The target is a DUF2384 domain-containing protein from Gammaproteobacteria, possibly a single domain of it. The site lies toward its C-terminus, across helices and neighboring loops, and the binder is a 124-residue nanobody, numbered sequentially. Nothing here is measured: the structures are computed, and each substitution's effect is inferred from the modelled interface.

Target sequence: MATATLKSFKPKLPHKANFWFMLGIEDAETGRTDAVHKGFEPKVYRNIVERVKLSQSEFQHVTLIPVSTIKRRLKNEERFNTQESDAIYRLAMLLKLATELFDDEERALGWMRENVYGLGGKRPLDMVSTTVDFEIVKDLIGRLEHGVFS

Starting nanobody: QVQLVESGGGLVQAGGSLTLSCVASGRDFYANAMGWFRQAPGKEREFVAAIRRSGGSTNYADSVKGRFTISRDDAKNTVYLQMNSLKPEETAVYYCAAIVLKYEGSSFRIDRYWGQGTQVTVSS

Modelled complex:
């Protein structure tokens, strides 16, 4: 406990430990847009594969970023390009939305790896590589969120 | 098995305020959200407010936005509904709900578990 006065027990100011910040991504929506266009730093990759528990080959399967590219980016501390960062962003958004839906990251990670009936028997993880597939996953999650909060 | 017990209902004049409480009990209790619904005589039960278990996101029916506030105290397993500027048409039995998202057999189901309700009467 800090030596600060008891009046300093207040809601956190600002929320530095939020989902996007923990991945190394700007929290505000405009900041996230700029970050994708600039390209994510390798630390974003390291953080997300640790959270989602992906090997490099699994990450390649999910994002379509070749392992050789991943290794080069990591070795040279080189930013991912815009297209690569957009795919990484969709993976991060899937984790965020699933975790919010289940209110449990472990269960969300499990669900992301299951063949889901509402997705035509596909795994949510296999649907982040294109916007078309990812919109289907987001629509499913959104309908479920509406049912929980109404 | 979960039990929800509402309290704080009563008679109040229009424009007045009440605070409803809902205490949740039960070993291994879990709900994705807690909420309040209400049912006036001869009408269907309608949504009033809900609060997510983690993160504290809230949702309100349009008719109560700005006047009602849902909150929770995790230490007491209690959800509150602060009702301000009450109107006579808000006379109803108010029900606490535990809202559970289940995923089984590759499918989702949303279950709602109800308390017995507490009467709120708003007089002119």
């Amino acid at each position: 406990m800090a030596t600060a006065t008891l009046k300093s027990f207040k809601p956190k100011l600002p929320h530095k430990a939020n989902f996007w910040f923990m991945l190394g991504i700007e929290d505000a929506e405009t900041g996230r847009t700029d970050a994708v266009h600039k390209g994510f730093e390798p630390k974003v990759y390291r953080n997300i594969v640790e959270r989602v528990k992906l090997s490099q080959s699994e990450f390649q399967h999910v994002t379509l970023i070749p392992v050789s590219t991943i290794k080069r980016r990591l070795k040279n501390e080189e930013r991912f390009n815009t297209q690569e960062s957009d795919a990484i962003y969709r993976l991060a958004m899937l984790l965020k939305l699933a975790t919010e839906l289940f209110d449990d990251e472990e269960r969300a990670l499990g669900w992301m790896r299951e063949n889901v009936y509402g997705l035509g028997g596909k795994r949510p993880l296999d649907m982040v590589s294109t916007t078309v597939d990812f919109e289907i996953v987001k629509d499913l999650i959104g309908r479920l969120e509406h049912g929980v909060f109404s | 098995q979960v039990q929800l017990v509402e309290s704080g209902g009563g008679l109040v004049q229009a424009g007045g305020s009440l605070t409803l409480s809902c205490v949740a009990s039960g070993r291994d209790f879990y709900a994705n959200a807690m909420g309040w619904f209400r049912q006036a005589p001869g009408k269907e039960r309608e949504f009033v407010a809900a609060i997510r278990r983690s993160g504290g996101s809230t949702n309100y029916a349009d008719s109560v936005k700005g006047r009602f506030t849902i909150s929770r105290d995790d230490a007491k397993n209690t959800v509150y509904l602060q009702m301000n500027s009450l109107k006579p048409e808000e006379t109803a039995v108010y029900y606490c709900a535990a809202i559970v998202l289940k995923y089984e057999g590759s499918s989702f189901r949303i279950d709602r578990y109800w308390g017995q309700g507490t009467q709120v009467t708003v007089s002119s």

Substitutions always refer to the binder, and each mutant is compared with the parent sequence, meaning the best design so far.

Here's the takeaway for Leu101Phe/Ser106Gly: predicted binding deteriorates sharply. In the parent's CDR3, Leu101 rests against target Leu101 and Val148, while Ser106 hydrogen-bonds to the backbone of target Asn115 and Tyr117. The mutant has no reliable pose. A phenyl ring may crowd the hydrophobic contact, and glycine removes a hydroxyl, but this pair cannot separate the two effects.

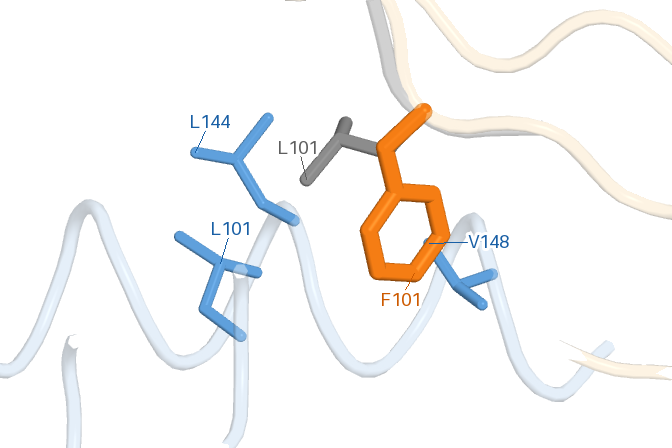
Leu101Phe overlaid on the parent pose by target Leu101, Leu144 and Val148, with the old side chain gray, the new one orange and target residues blue. Dashes in these pictures mark polar contacts in a single prediction; the text follows the consensus of the predictions, so the two can differ.

The binder with Ala33Arg/Lys102Tyr/Tyr103Phe/Glu104Ser is predicted to outbind the parent sequence, and replaces it. In CDR1, Ala33 only grazes the target, whereas Arg33 forms a salt bridge with target Glu145, hydrogen-bonds to the Glu100 and Leu101 backbone and leans on Val148. In CDR3, Phe103 keeps the tyrosine's contacts with target Phe102, Trp111 and Glu114 and adds Gly110. Tyr102 merely brushes target Phe102, and position 104 makes no lasting contact either way. Arginine's reach and charge offer an attractive explanation, but the substitutions arrive together and the pose moves.

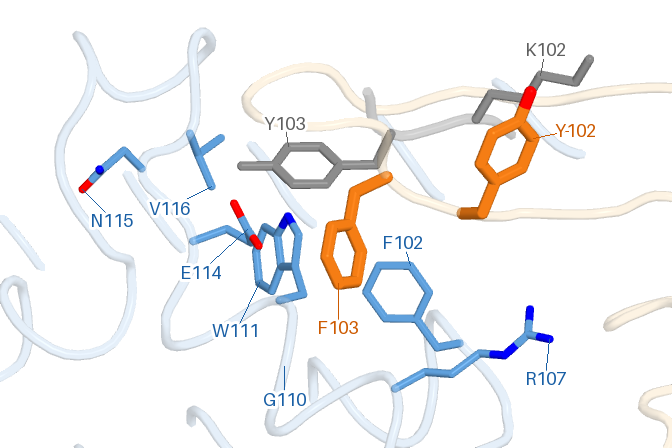
Tyr103Phe and Lys102Tyr near target Phe102, Gly110, Trp111 and Glu114.

In silico, Asn32His/Leu101Arg should greatly lower affinity for the target. The parent's Asn32, in CDR1, hydrogen-bonds to the backbone of target Phe102, and its Leu101 sits on nonpolar side chains. No convincing complex emerges for the mutant. Burying a charge against target Leu101 and Val148 is plausibly costly, though the histidine may contribute.

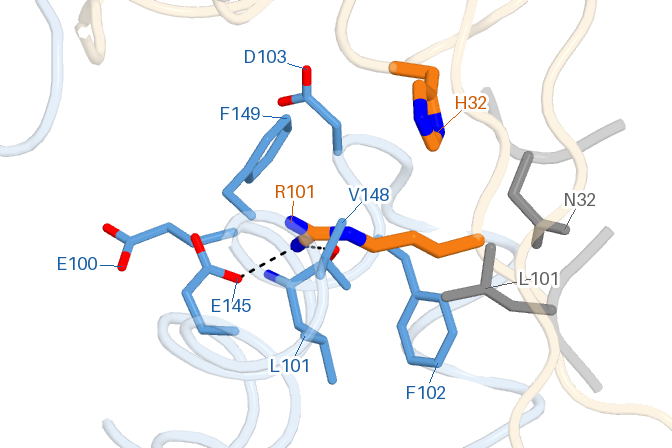
Leu101Arg and Asn32His beside target Leu101, Phe102 and Val148.

Predicted binding verdict, Gly105Asn/Ile110Pro in the binder: worsened. Both lie in CDR3. Ile110 covers target Gly147 and Val148, but proline only skims Gly147, and Asn105 loses the glycine's faint touch on target Glu114. The pose shifts, and lost hydrophobic cover or a more constrained loop could be responsible.

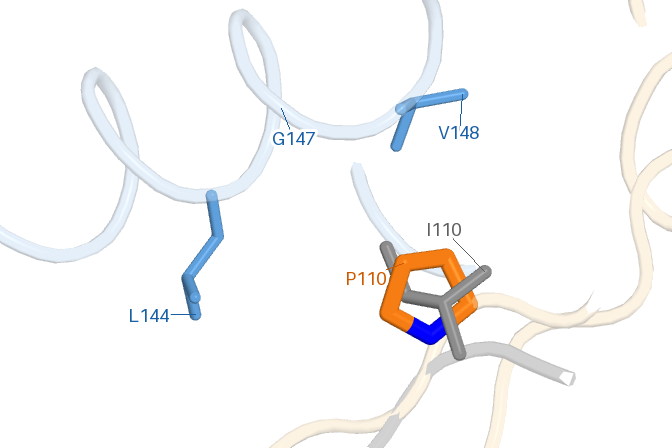
Ile110Pro next to target Leu144, Gly147 and Val148.

The Tyr30Phe/Phe103Val mutant's modelled grip on the target is looser than before. Position 30, in CDR1, lies against target Arg107 with or without its hydroxyl. Val103 still reaches target Phe102, Trp111 and Glu114 but loses Gly110 as the pose adjusts. A broad ring probably fills this surface better than valine, although that substitution is not tested alone.

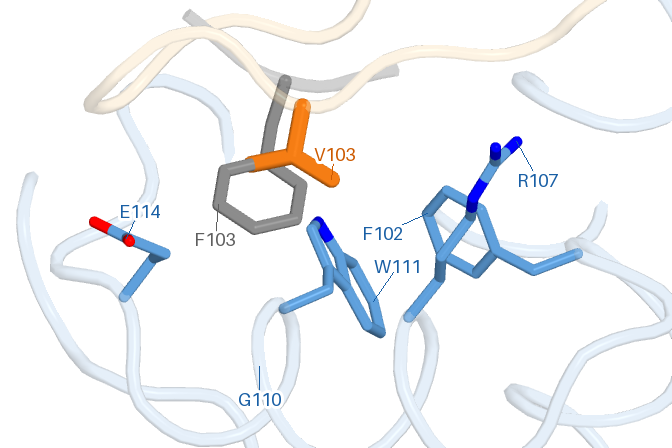
Phe103Val among target Phe102, Gly110, Trp111 and Glu114.

The Arg52Leu/Arg112Ser mutant is classified as strongly affinity-reducing in the prediction. Arg52, in CDR2, pairs with target Glu145 and hydrogen-bonds to the Glu100 backbone, while Arg112, in CDR3, bonds to the backbone of target Gly147. Leucine has no polar tip and serine has little reach, which may be why the mutant finds no dependable pose.

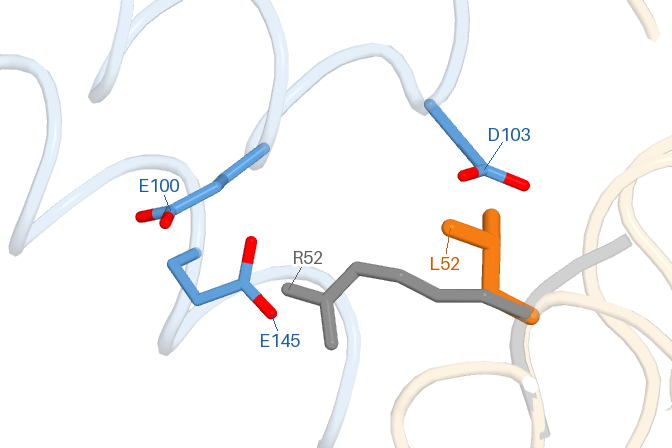
Arg52Leu overlaid on the parent pose near target Glu100, Asp103 and Glu145.

Here's the takeaway for Asn32Glu/Phe103Tyr/Phe108Leu/Ile110Val: computed binding falls steeply, leaving no trustworthy pose. The parent's Phe108, in CDR3, nestles against target Leu101, Phe102 and Leu144. Both it and Ile110 shrink, while Glu32 replaces a backbone-bonding amide with a negative charge near an acidic stretch of the target. Tyr103 is an unlikely sole cause, since the starting design accommodates it.

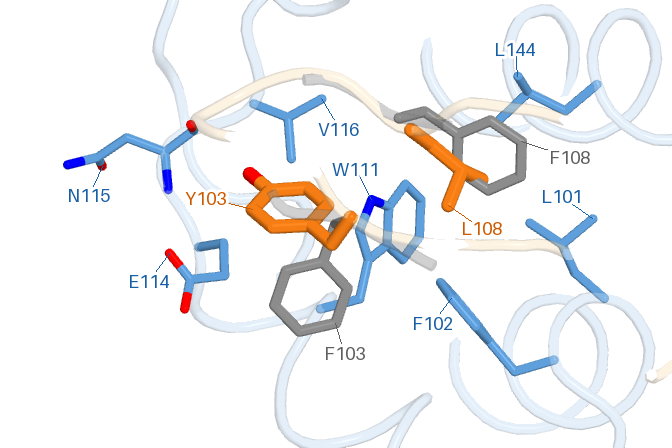
Phe103Tyr and Phe108Leu by target Leu101, Phe102, Trp111 and Leu144.

The binder with Ser57Gly/Ile99Met/Leu101His/Gly105Asn is expected to underperform the parent sequence by a wide margin. Ser57, in CDR2, has no regular target contact and Gly105 has very little, but CDR3's Ile99 and Leu101 both lie against target Val148. The mutant's placement is too uncertain to read. A polar ring at 101 may suit this greasy patch poorly, though any of the substitutions could matter.

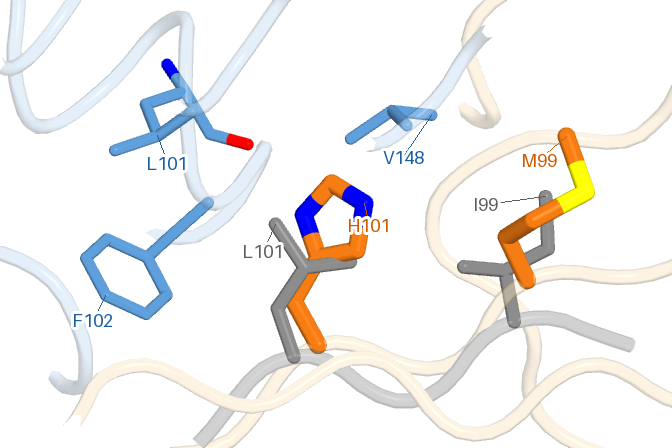
Leu101His and Ile99Met facing target Leu101, Phe102 and Val148.

In silico, Ser106Gly should raise affinity for the target, and it is carried forward. The hydrogen bond to target Tyr117 runs backbone to backbone, so it survives losing the side chain. As the pose shifts, binder Tyr30 bonds to the target Asp103 backbone and Phe103 reaches target Val116, while some contacts with target Gly110, Gly147 and Val148 drop away. Glycine's flexibility may let the loop settle better. This also casts suspicion on Leu101Phe in the first mutant, although that had a different parent.

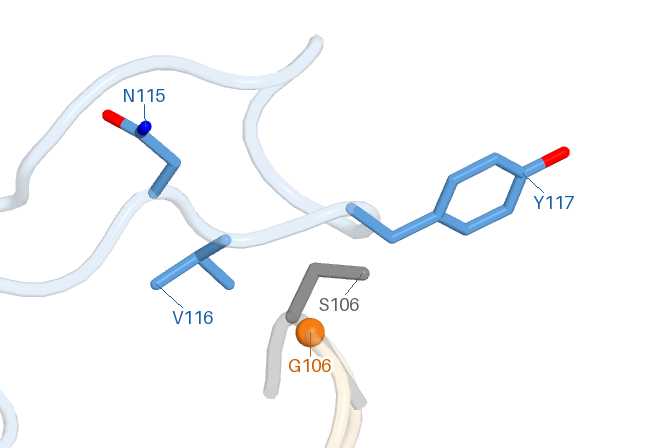
Ser106Gly alongside target Asn115, Val116 and Tyr117.

Predicted binding verdict, Tyr30Trp/Arg52Glu/Tyr102Pro/Ile110Val in the binder: much worsened, with no credible pose. Glu52 puts a negative charge where arginine paired with target Glu145, so repulsion is a reasonable suspect. However, tryptophan may also disturb Tyr30's bonds to the target Phe102 and Asp103 backbone, proline restricts CDR3, and valine offers target Val148 less surface.

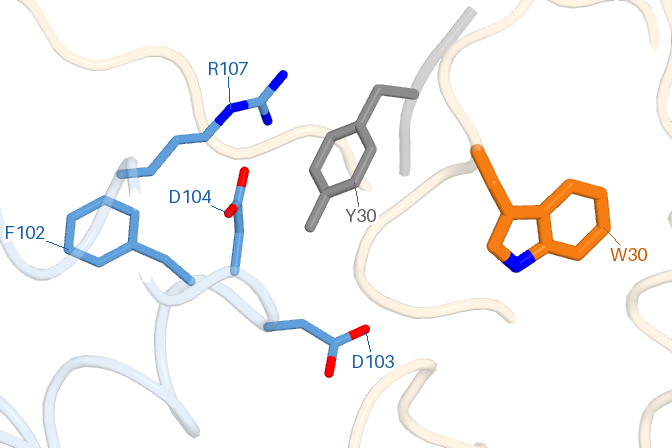
Tyr30Trp overlaid on the parent pose near target Phe102, Asp103, Asp104 and Arg107.

The Phe108Val/Arg112Lys mutant's predicted grip on the target is tighter than before, making it the new parent sequence. Val108 retains target Phe102, Trp111 and Leu144 but gives up Leu101 and Leu140. Lys112 preserves arginine's hydrogen bonds to the target Gly147 and Ser150 backbone and also lies along Val148. Position 108 evidently need not be aromatic, but which substitution brings the gain is unresolved.

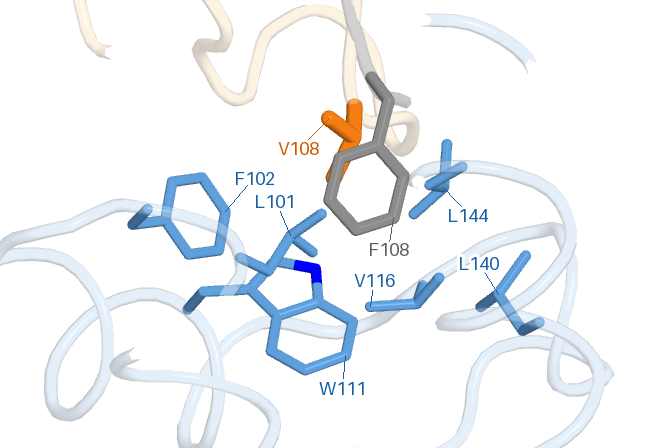
Phe108Val amid target Leu101, Phe102, Trp111, Leu140 and Leu144.

The Leu101Val mutant is classified as affinity-neutral in the prediction, so the parent sequence stays. Valine keeps hold of target Leu101 and Phe102 but falls short of Val148, which binder Ile110 now picks up. Binder Tyr30 loses its bond to target Phe102. A smaller aliphatic side chain seems sufficient here.

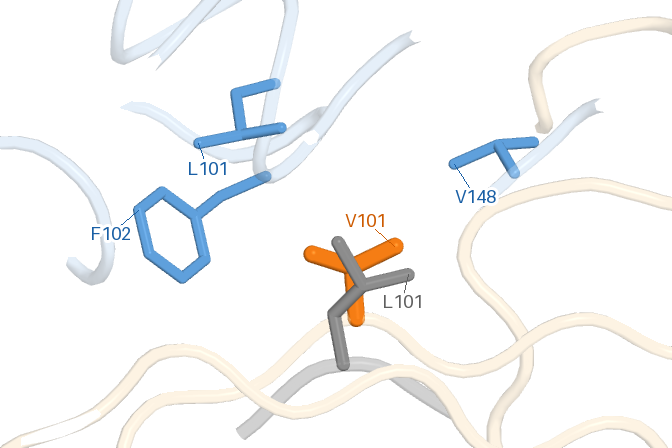
Leu101Val with target Leu101, Phe102 and Val148.

Here's the takeaway for Asn32Tyr/Leu101Val: predicted binding improves, and both substitutions are kept. Tyr32 abandons asparagine's hydrogen bond to target Phe102 and only grazes Thr3. In the shifted pose, Val101 stays on target Leu101 and Phe102 and bonds to Arg107 through its own backbone. Framework Phe37 meets target Phe149, and CDR2's Arg53 engages target Asp103 more closely. Since Leu101Val alone is neutral, the gain appears to need Tyr32, perhaps by repositioning the binder, as its own contact explains little.

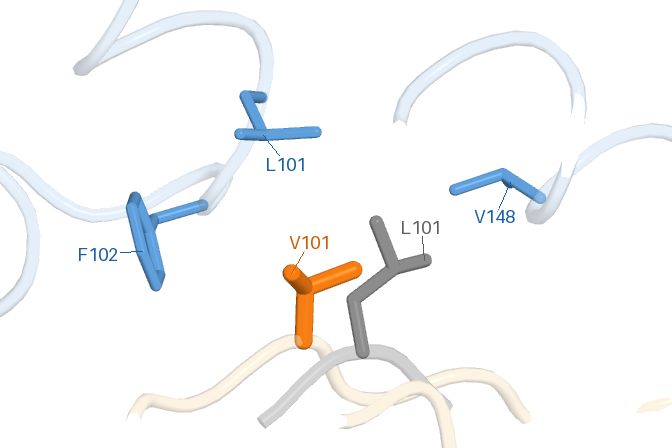
Leu101Val, in the mutant also carrying Asn32Tyr, beside target Leu101, Phe102 and Val148.

The binder with Tyr30Glu/Arg53Asp/Ile99Val/Ile110Asp is predicted to fall far behind the parent sequence. Arg53 hydrogen-bonds with target Asp103 and forms a salt bridge with Asp104, whereas Asp53 ends up just touching target His15 in an altered pose. Glu30 trades a light touch on target Leu6 for one on Lys12, Val99 moves from target Val148 to Phe149, and Asp110 hardly meets Val148. The added acids probably suit neither the target's carboxylates nor its nonpolar patch.

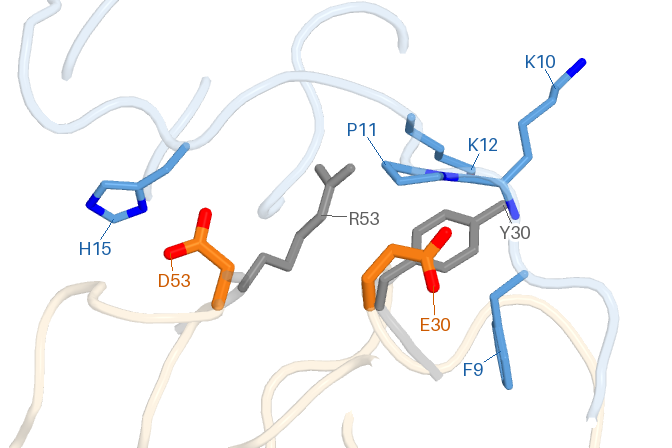
Arg53Asp and Tyr30Glu, with the parent overlaid on the new pose, near target Phe9, Lys12 and His15.

In silico, Arg33Tyr/Arg53Ile/Asn59Lys/Val101Leu should lower affinity considerably. Tyr33 still hydrogen-bonds to target Glu145, but loses the salt bridge and the bonds to the target Glu100 and Leu101 backbone. Ile53 leaves target Asp103 and Asp104 for Phe9 as the binder moves. Lys59, in CDR2, keeps asparagine's contact with target Phe149, and Leu101 retains the hydrophobic contacts without the bond to target Arg107. Losing both arginines is the likeliest explanation, and the new nonpolar contacts do not appear to compensate.

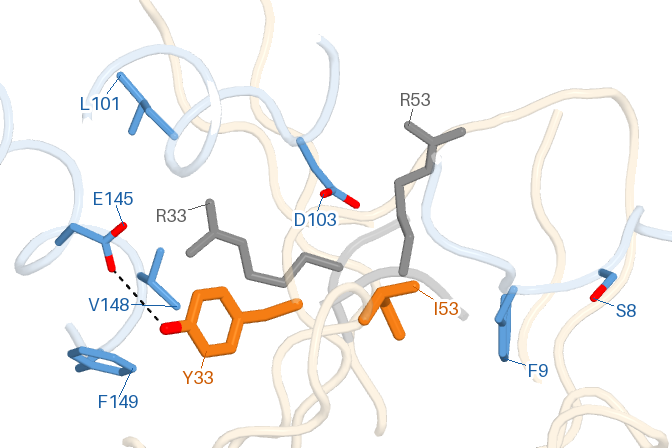
Arg33Tyr and Arg53Ile near target Phe9, Leu101, Asp103, Glu145 and Phe149.

The best design overall carries Asn32Tyr/Ala33Arg/Leu101Val/Lys102Tyr/Tyr103Phe/Glu104Ser/Ser106Gly/Phe108Val/Arg112Lys. Its interface is modelled with confidence, and it is predicted to bind far better than the starting nanobody.

Final sequence: QVQLVESGGGLVQAGGSLTLSCVASGRDFYAYRMGWFRQAPGKEREFVAAIRRSGGSTNYADSVKGRFTISRDDAKNTVYLQMNSLKPEETAVYYCAAIVVYFSGGSVRIDKYWGQGTQVTVSS

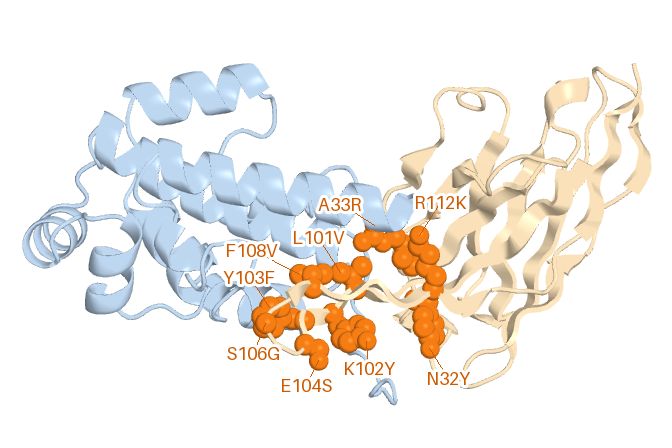
The final complex, with the target pale blue, the binder pale orange and side chains that differ from the start as orange spheres.

For this target, the predictions favor positive charge beside a snug hydrophobic surface. Arginines at binder positions 33 and 52 serve target Glu145 and the backbone around Glu100, while Arg53 serves target Asp103 and Asp104. A long basic side chain at 112 reaches the backbone of the target's C-terminal tail.

On the nonpolar side, they favor valine or leucine at binder 101 against target Leu101 and Phe102, phenylalanine at 103 against Trp111, and a hydrophobe at 108, where valine is enough, against Leu144. Isoleucines at 99 and 110 cover target Val148, and framework Phe37 and Phe47 meet target Phe149. Glycine is preferred over serine at 106, where the backbone bonds to target Tyr117, and tyrosine at 32 is favored alongside Val101.

The predictions argue against removing the interface arginines at 33, 52 and 53, adding acids near the target's carboxylates, placing aromatic or charged residues at 101, and putting proline or aspartate at 110. These warnings all come from mutants with several substitutions, so each is less certain than the preference for Gly106.